# Designing an antibody Fv against an archaeal CRM domain protein

The target is an archaeal CRM domain-containing protein, possibly one domain of it.

Target sequence: MAKDRFTPITVRIGKDGITDSVVSELSDQLSKRGLVKAKANRGMLNGSSERTDAFEGLADATGSLLVHSRGNIAVFWSGRS

Starting Fv: VH: EVQLEQSGAELMKPGASVKISCKATGYTITDDYMEWIKQRPGHSLEWIGEIDVEDGEIYYNEKVKGKVTFTADASSNTAYMQLSSLTSEDSAVYYCARAEFPADYWGQGTTLTVSS VL: DIELTQSPATLSVTPGDSVSLSCRASQSVGFALHWYQQKSHESPRLLIKYVAFLESGIPSRFSGSGSGTDFTLSINSVETEDFGVYFCQQDYSYPVTFGGGTKLDIK

Computed backbone of the complex, before any changes:
């Protein structure tokens, strides 16, 4: 069955960065989808290095894999097929 | 159902400018990035760049910097690509695509022919 | 720019054969490697994302594997509708790049 022909950004990372609520929301979405797209709001993370570090930290905190990041978007995989 | 409808074929002279439109239905263009891809006959696909329509951030392939301009109009749910200073090397089919990482829906293509 | 080299350029097969198409990256692209099919006079169609995830609606005879720099698209028991050109694509780093394609022809 098609999981979702339209997959909007389901997790947003605001000015407070990687908060407990962001971690909890990503974990919840990963339990439902397997692959989850997150977006850091414009101006919240400075430069590609800071964005990559934040996204990798989020993967670690959720026990998931950062499979892709591009611009302010990151894609996480739960590790399950 | 998601669709991307592009403007029609263009026949242009060298040195001119052209603007190709990409109208989305079935989703809101501010939800995802919009990518633009070039394909010359018998060649592979060449990524031109993408725009984050929500916040206006643009990522161009360095090879086309200065030649290409991306814009979008959220009210008409339409993205645009303008090519300037056209040469025969710009003759190709141009696609817009929704970048849901990776591109999952593509427009039908717009054929551009640049001839002297 | 990350270069993707696809081989072979053309692969001629009979329906029912199983085939493997190769994509090699000039440097590691992690898991950010995707596969598209393009039939004559059509837009590309996404088949597989992130190395091995089948896009919705894609038949299970398609599968992907690989890691780092060396990736494979496999088609188990090719059907007549599978003939066309296959492209790999990376978006690990800007600029996004595509391979040169493998044309799958009927023998």
């Amino acid at each position: 069955m098609a999981k979702d022909r339209f997959t909007p950004i389901t997790v947003r990372i605001g000015k407070d960065g990687i908060t407990d609520s962001v971690v909890s929301e990503l974990s919840d979405q990963l339990s439902k989808r397997g692959l989850v797209k997150a977006k850091a709001n414009r101006g919240m993370l400075n430069g590609s290095s800071e964005r990559t570090d934040a996204f990798e930290g989020l993967a670690d905190a959720t026990g998931s894999l950062l499979v892709h990041s591009r611009g302010n978007i990151a894609v996480f995989w739960s590790g399950r097929s | 159902e998601v669709q991307l409808e592009q403007s029609g074929a263009e026949l242009m002279k060298p040195g001119a400018s052209v603007k190709i439109s990409c109208k989305a239905t079935g989703y809101t263009i501010t939800d995802d990035y919009m990518e633009w891809i070039k394909q010359r006959p018998g060649h592979s696909l060449e990524w031109i760049g993408e725009i984050d329509v929500e916040d206006g951030e643009i990522y161009y392939n360095e090879k086309v910097k200065g030649k290409v301009t991306f814009t979008a109009d959220a009210s008409s749910n339409t993205a645009y690509m303008q090519l300037s200073s056209l040469t025969s090397e710009d003759s190709a089919v141009y696609y817009c695509a929704r970048a849901e990482f990776p591109a999952d829906y593509w427009g039908q293509g717009t054929t551009l022919t640049v001839s002297s | 720019d990350i270069e993707l080299t696809q081989s072979p350029a053309t692969l001629s097969v009979t329906p029912g054969d199983s085939v493997s198409l190769s994509c090699r990256a000039s440097q590691s692209v992690g898991f950010a490697l995707h596969w598209y099919q393009q039939k004559s006079h059509e837009s590309p169609r996404l088949l597989i994302k992130y190395v091995a995830f089948l896009e919705s609606g894609i038949p299970s005879r398609f599968s992907g594997s690989g890691s780092g720099t060396d990736f494979t698209l496999s088609i188990n028991s090719v059907e007549t509708e599978d003939f066309g050109v296959y492209f790999c694509q990376q978006d690990y780093s800007y600029p996004v790049t595509f391979g040169g394609g493998t044309k799958l022809d009927i023998k």

The site spans strands bearing basic residues (R12, K37, K39, R70), H68 and hydrophobic residues (L35, V67, I73, V75, W77), plus neighbouring loops. Binder residues are marked VH or VL, and unmarked residues are the target's. Numbering is sequential along each chain.

All structures and binding effects here are computed, not measured. Each mutant is compared with the current lead, initially the starting Fv.

## VH Y33Q/E100D

Problem: What do glutamine in CDR-H1 and a shorter acid in CDR-H3 do?

Solution: They are predicted to be harmless, and the lead stays. VH D100 gains a salt bridge with K37, perhaps offsetting the loss of VH Y33's hydrogen bond to the N72 backbone.

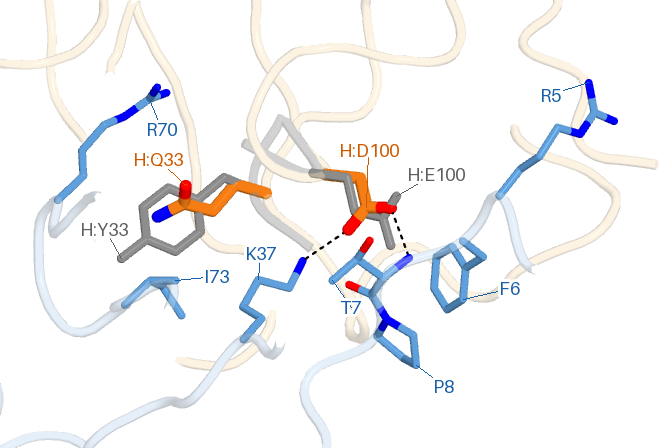
VH Y33Q/E100D near T7, K37 and I73, with old side chains gray, new ones orange and target residues blue. Only one of the repeated predictions is pictured each time, with dashes for its possible hydrogen bonds; the text counts only contacts that most of the models share.

## VH Y33I and VL F31G

Problem: What follows when both CDR1 loops lose an aromatic ring?

Solution: Predicted binding is about the same, so neither substitution is kept. VH I33 preserves hydrophobic contact with I73, while VL G31 only grazes V67. Both rings appear dispensable.

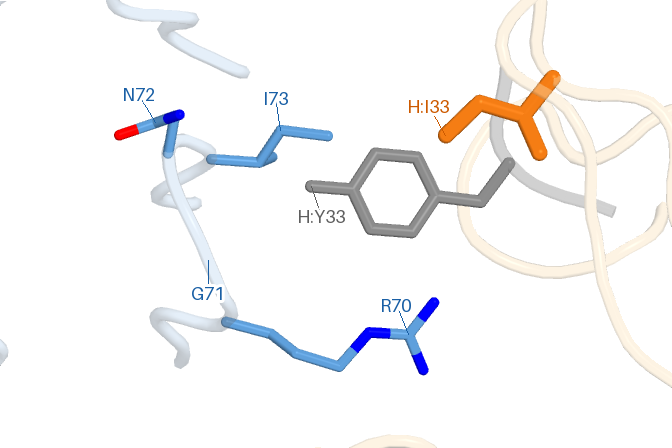
VH Y33I beside N72 and I73.

## VH Y59R/R98G and VL D91W

Problem: How do an added arginine, a removed arginine and a CDR-L3 tryptophan fare?

Solution: The set is predicted to be harmless and is not adopted. VL W91 still rests against H68 and R70 but gives up the R70 salt bridge. VH R59 loses contact with G71, and VH 98 remains uninvolved. A new hydrogen bond from VL Y94 to R70 may compensate.

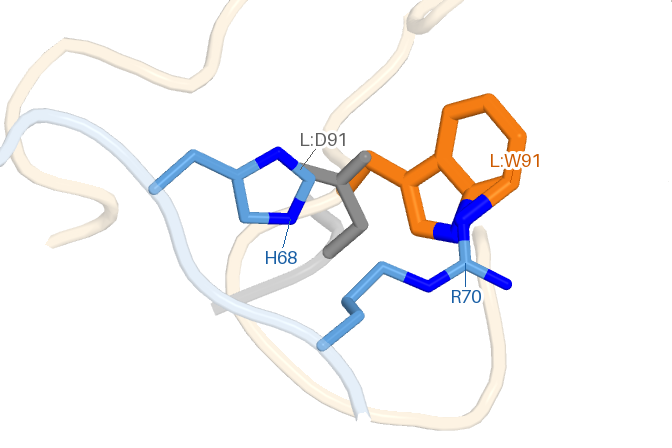
VL D91W beside H68 and R70.

## VH E100R and VL D91N

Problem: What if two CDR3 acids become a base and an amide?

Solution: This is predicted to impair binding and is discarded. No reliable complex emerges, so the explanation is tentative: VL N91 cannot form the former R70 salt bridge, and VH R100 may repel nearby K37.

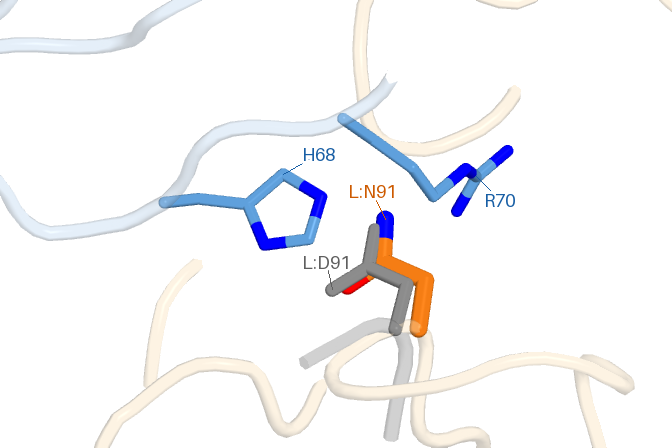
VL D91N with H68 and R70.

## VH E57D/E100Q and VL V96D

Problem: What comes of shortening one acid, neutralizing another and adding a third in CDR-L3?

Solution: The combination is predicted to be helpful and becomes the current lead. Where valine only brushed R70, VL D96 forms a salt bridge, although VH E35 loses its own. VH D57 drops a hydrogen bond to N72, and VH Q100 stays loosely near K37. The new charge pair may drive the gain, but no substitution is isolated.

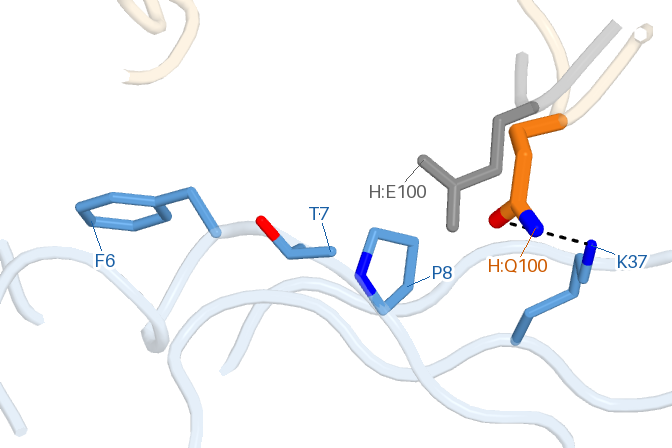
VH E100Q near P8 and K37.

## VH Y33R and VL Y92F

Problem: How does replacing tyrosines in CDR-H1 and CDR-L3 affect the design?

Solution: Little change in binding is predicted, and the lead stands. VH R33 loosens the contact with I73, while VL 92 stays marginal with or without its hydroxyl.

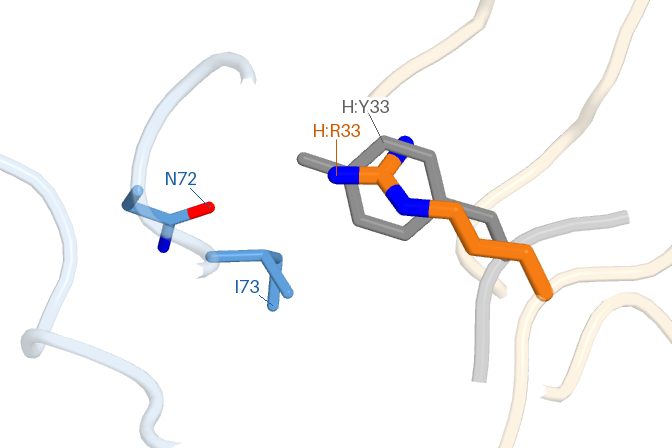
VH Y33R near N72 and I73.

## VH Y33P/Q100A and VL F31M

Problem: What do proline, alanine and methionine do together?

Solution: They are predicted to be harmless but are not retained. In CDR-L1, VL M31 takes over the ring's hydrophobic contact with V67. VH P33 leaves I73, and VH A100 replaces a residue that made little contact.

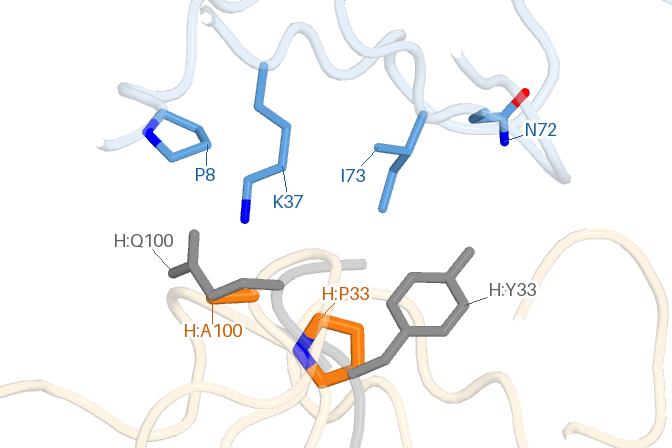
VH Y33P/Q100A near P8, K37 and I73.

## VH F101E and VL Y50F

Problem: What if CDR-H3 trades a ring for an acid while CDR-L2 loses a hydroxyl?

Solution: The pair is predicted to be harmful and is dropped. VL F50 keeps the tyrosine's contacts. VH E101 hydrogen-bonds to H68 but no longer lies against R70, and placing its charge against hydrophobic I73 and V75 is probably costly.

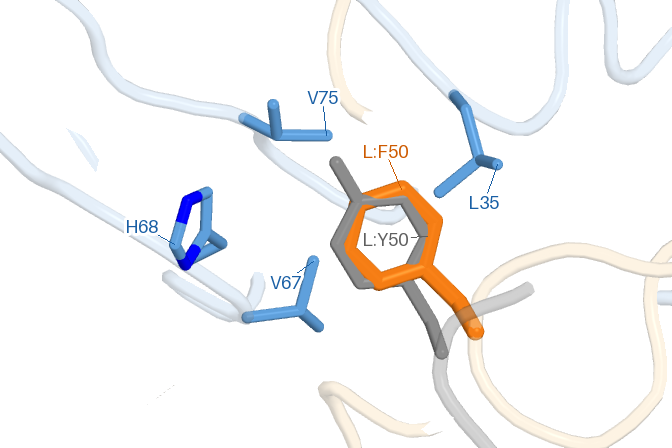
VL Y50F among L35, V67, H68 and V75.

## VH Y33E and VL Y50F

Problem: What if the same VL substitution accompanies an acid in CDR-H1?

Solution: This is predicted to be harmless, leaving the lead in place. VH E33 exchanges I73 contact for a K37 salt bridge, and VL F50 again keeps its neighbours. That points to VH F101E as the likelier cause of the previous setback.

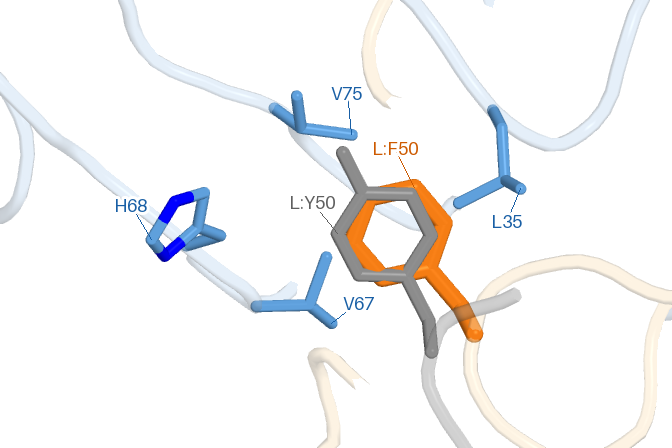
VL Y50F with L35, V67, H68 and V75.

## VH D55R/D57N and VL D96E

Problem: What happens when CDR-H2 loses two acids and a CDR-L3 acid lengthens?

Solution: These substitutions are predicted to impair binding and are rejected. VL E96 still pairs with R70, and VH N57 makes no lasting contact. VH R55 finds backbone hydrogen bonds, but K39 loses its salt bridges to VH 55 and VH D52, suggesting that this patch prefers acids.

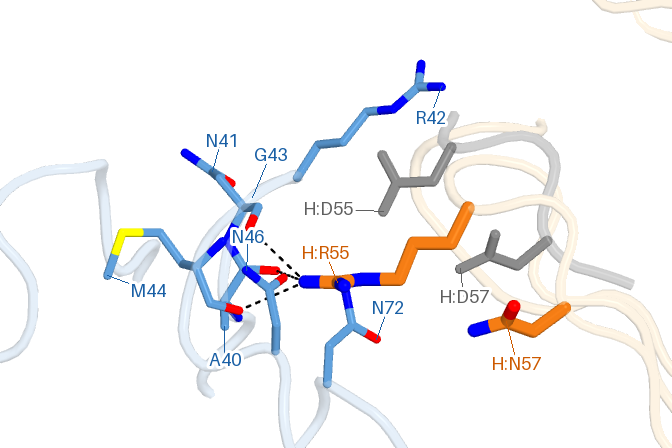
VH D55R/D57N near A40, N41, R42, M44 and N72.

## VH D52N and VL D91T/D96I

Problem: How does the Fv respond when three aspartates become uncharged?

Solution: The change is predicted to be very harmful and is discarded. The aspartates engaged K39, H68 and R70, and the mutant cannot be placed with confidence. Lost charge pairing with K39 and R70 is a plausible cause.

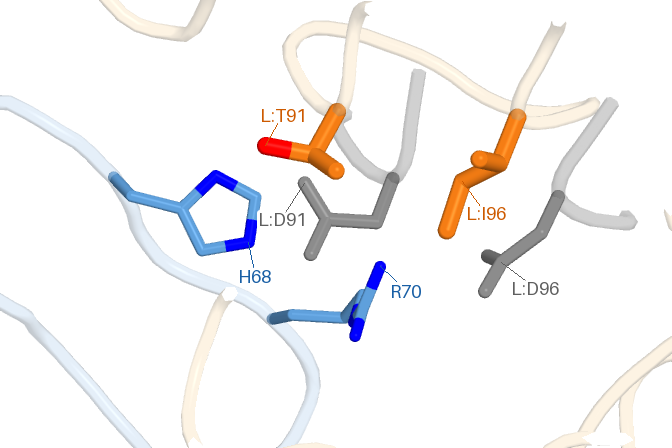
VL D91T/D96I with H68 and R70.

## VL A32V/A52M

Problem: What does enlarging alanines in CDR-L1 and CDR-L2 do?

Solution: It is predicted to improve binding, and both substitutions carry forward. VL V32 settles against H68 and VL M52 reaches W77, where the alanines made little or no contact. They probably fill spare room, although VL F31 loses touch with V67.

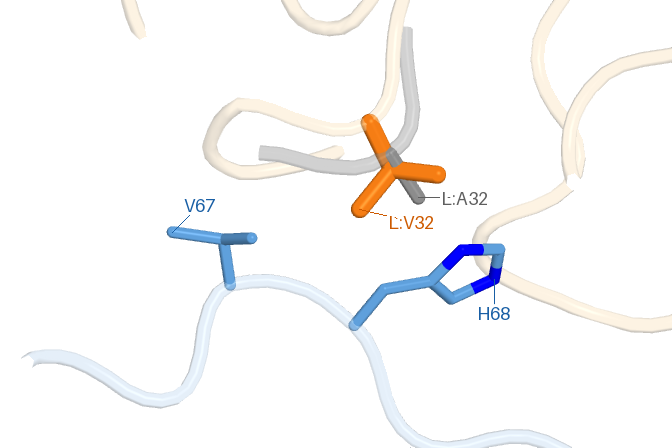
VL A32V beside V67 and H68.

## VH D52Y/D55G/F101D

Problem: What if CDR-H2 gives up two acids while CDR-H3 gains one?

Solution: This is predicted to impair binding severely, so the lead stays. The replaced aspartates engaged K39, R42 and N72, and the ring met H68, R70 and I73. Without a trustworthy model of the mutant, the damage cannot be apportioned.

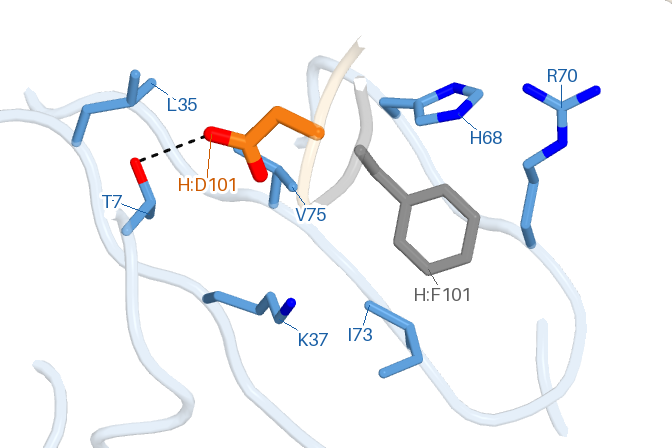
VH F101D with H68, R70, I73 and V75.

## VH D55G/F101I and VL Y94F

Problem: What is the effect of three smaller side chains?

Solution: They are predicted to be harmful and are not kept. VH I101 retains the ring's partners, but VH G55 loses hydrogen bonds to R42 and N72, and VL F94 loses one to R70. These polar losses may explain the decline.

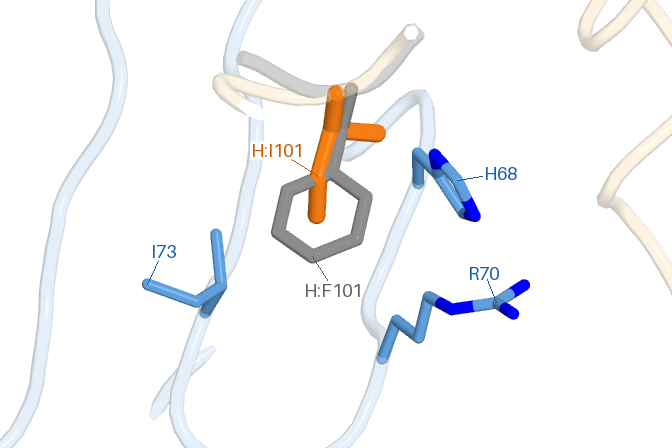
VH F101I beside H68, R70 and I73.

## VH F101A and VL Y50R/D96W

Problem: How do alanine, arginine and tryptophan fare in place of two rings and an acid?

Solution: A large loss of binding is predicted, and the mutant is set aside. Its placement is uncertain, but it plausibly suffers from removing both the aromatic contacts around H68 and a salt bridge to R70.

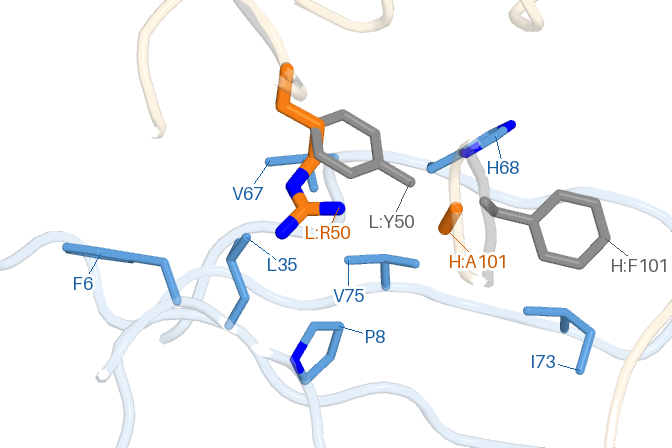
VL Y50R and VH F101A laid onto the earlier design's pose, near V67, H68, I73 and V75.

## VL F53L/Y94R

Problem: What do leucine in CDR-L2 and arginine in CDR-L3 bring?

Solution: They are predicted to impair binding and are dropped. VL L53 keeps contact with F6 and L35 but loses W77. VL R94 replaces a hydrogen bond to R70 with a nearby positive charge, which is likely repulsive.

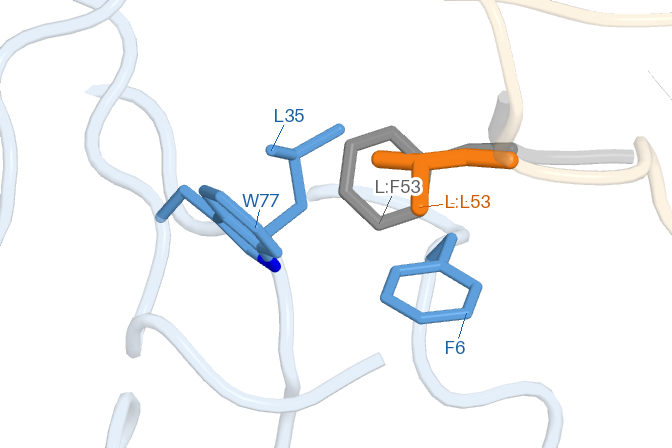
VL F53L near F6, L35 and W77.

## VL F31M/F53M

Problem: What if two phenylalanines become methionines?

Solution: The pair is predicted to be helpful and joins the current lead. VL M31 reaches V67 and W77, where the ring had no stable contact, and VL M53 retains F6, L35 and W77. Flexible hydrophobic chains may fit this patch better. VL S56 also gains a hydrogen bond to D4.

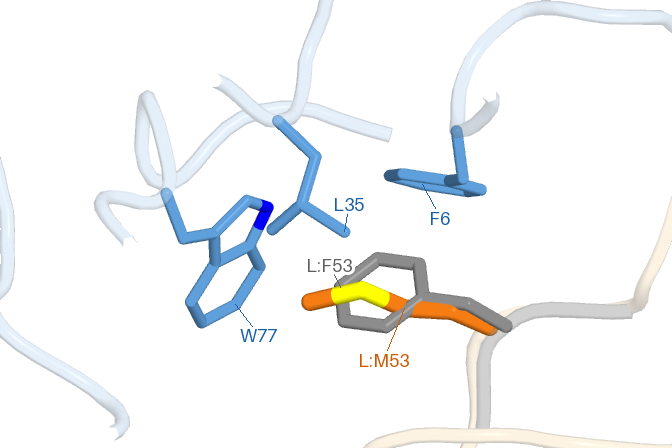
VL F53M near F6, L35 and W77.

## VH Y33P/G56D/A99N

Problem: What follows from one substitution in each VH CDR?

Solution: Together they are predicted to improve binding, and all are kept. VH P33 stays against I73 without the tyrosine's hydrogen bond to N72, VH D56 skims R42, and VH N99 makes no lasting contact. These contacts explain little. The benefit may be indirect, as VH D55 regains its K39 salt bridge and VH F101 extends to K37 and V75.

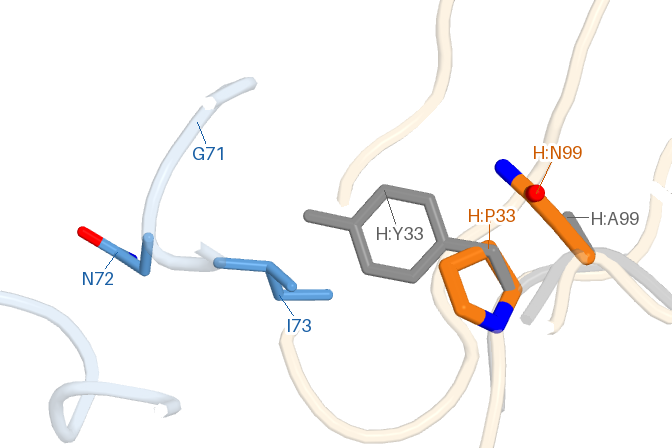
VH Y33P/A99N with G71, N72 and I73.

## The final design

The last mutant is the best overall and is predicted to bind far better than the start, with a confidently modelled interface. It carries VH Y33P/G56D/E57D/A99N/E100Q and VL F31M/A32V/A52M/F53M/V96D.

Final Fv: VH: EVQLEQSGAELMKPGASVKISCKATGYTITDDPMEWIKQRPGHSLEWIGEIDVEDDDIYYNEKVKGKVTFTADASSNTAYMQLSSLTSEDSAVYYCARNQFPADYWGQGTTLTVSS VL: DIELTQSPATLSVTPGDSVSLSCRASQSVGMVLHWYQQKSHESPRLLIKYVMMLESGIPSRFSGSGSGTDFTLSINSVETEDFGVYFCQQDYSYPDTFGGGTKLDIK

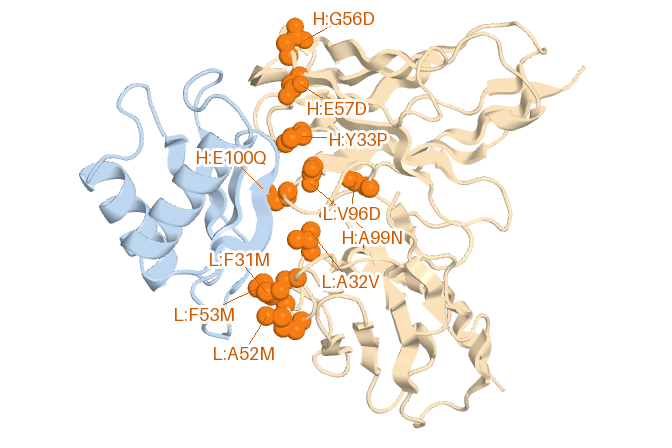
The final complex, with the target pale blue, the binder pale orange and side chains that differ from the start as orange spheres.

## What this target wants

The predictions favor acids facing the basic residues: VH D32 at K37, VH D52, VH E54 and VH D55 around K39, and VL D96 at R70. They also favor aromatic rings at VH 101 and VL 50, around H68 and V75, and tyrosine at VL 94 beside R70. Methionines at VL 31, VL 52 and VL 53 suit the W77 patch, with valine at VL 32 against H68. VH 33 tolerates varied chemistry.

Although the evidence comes from combined substitutions, the predictions argue against stripping several interface acids, replacing VH F101, or putting arginine at VH 55, VH 100 or VL 94, near the target's own positive charges.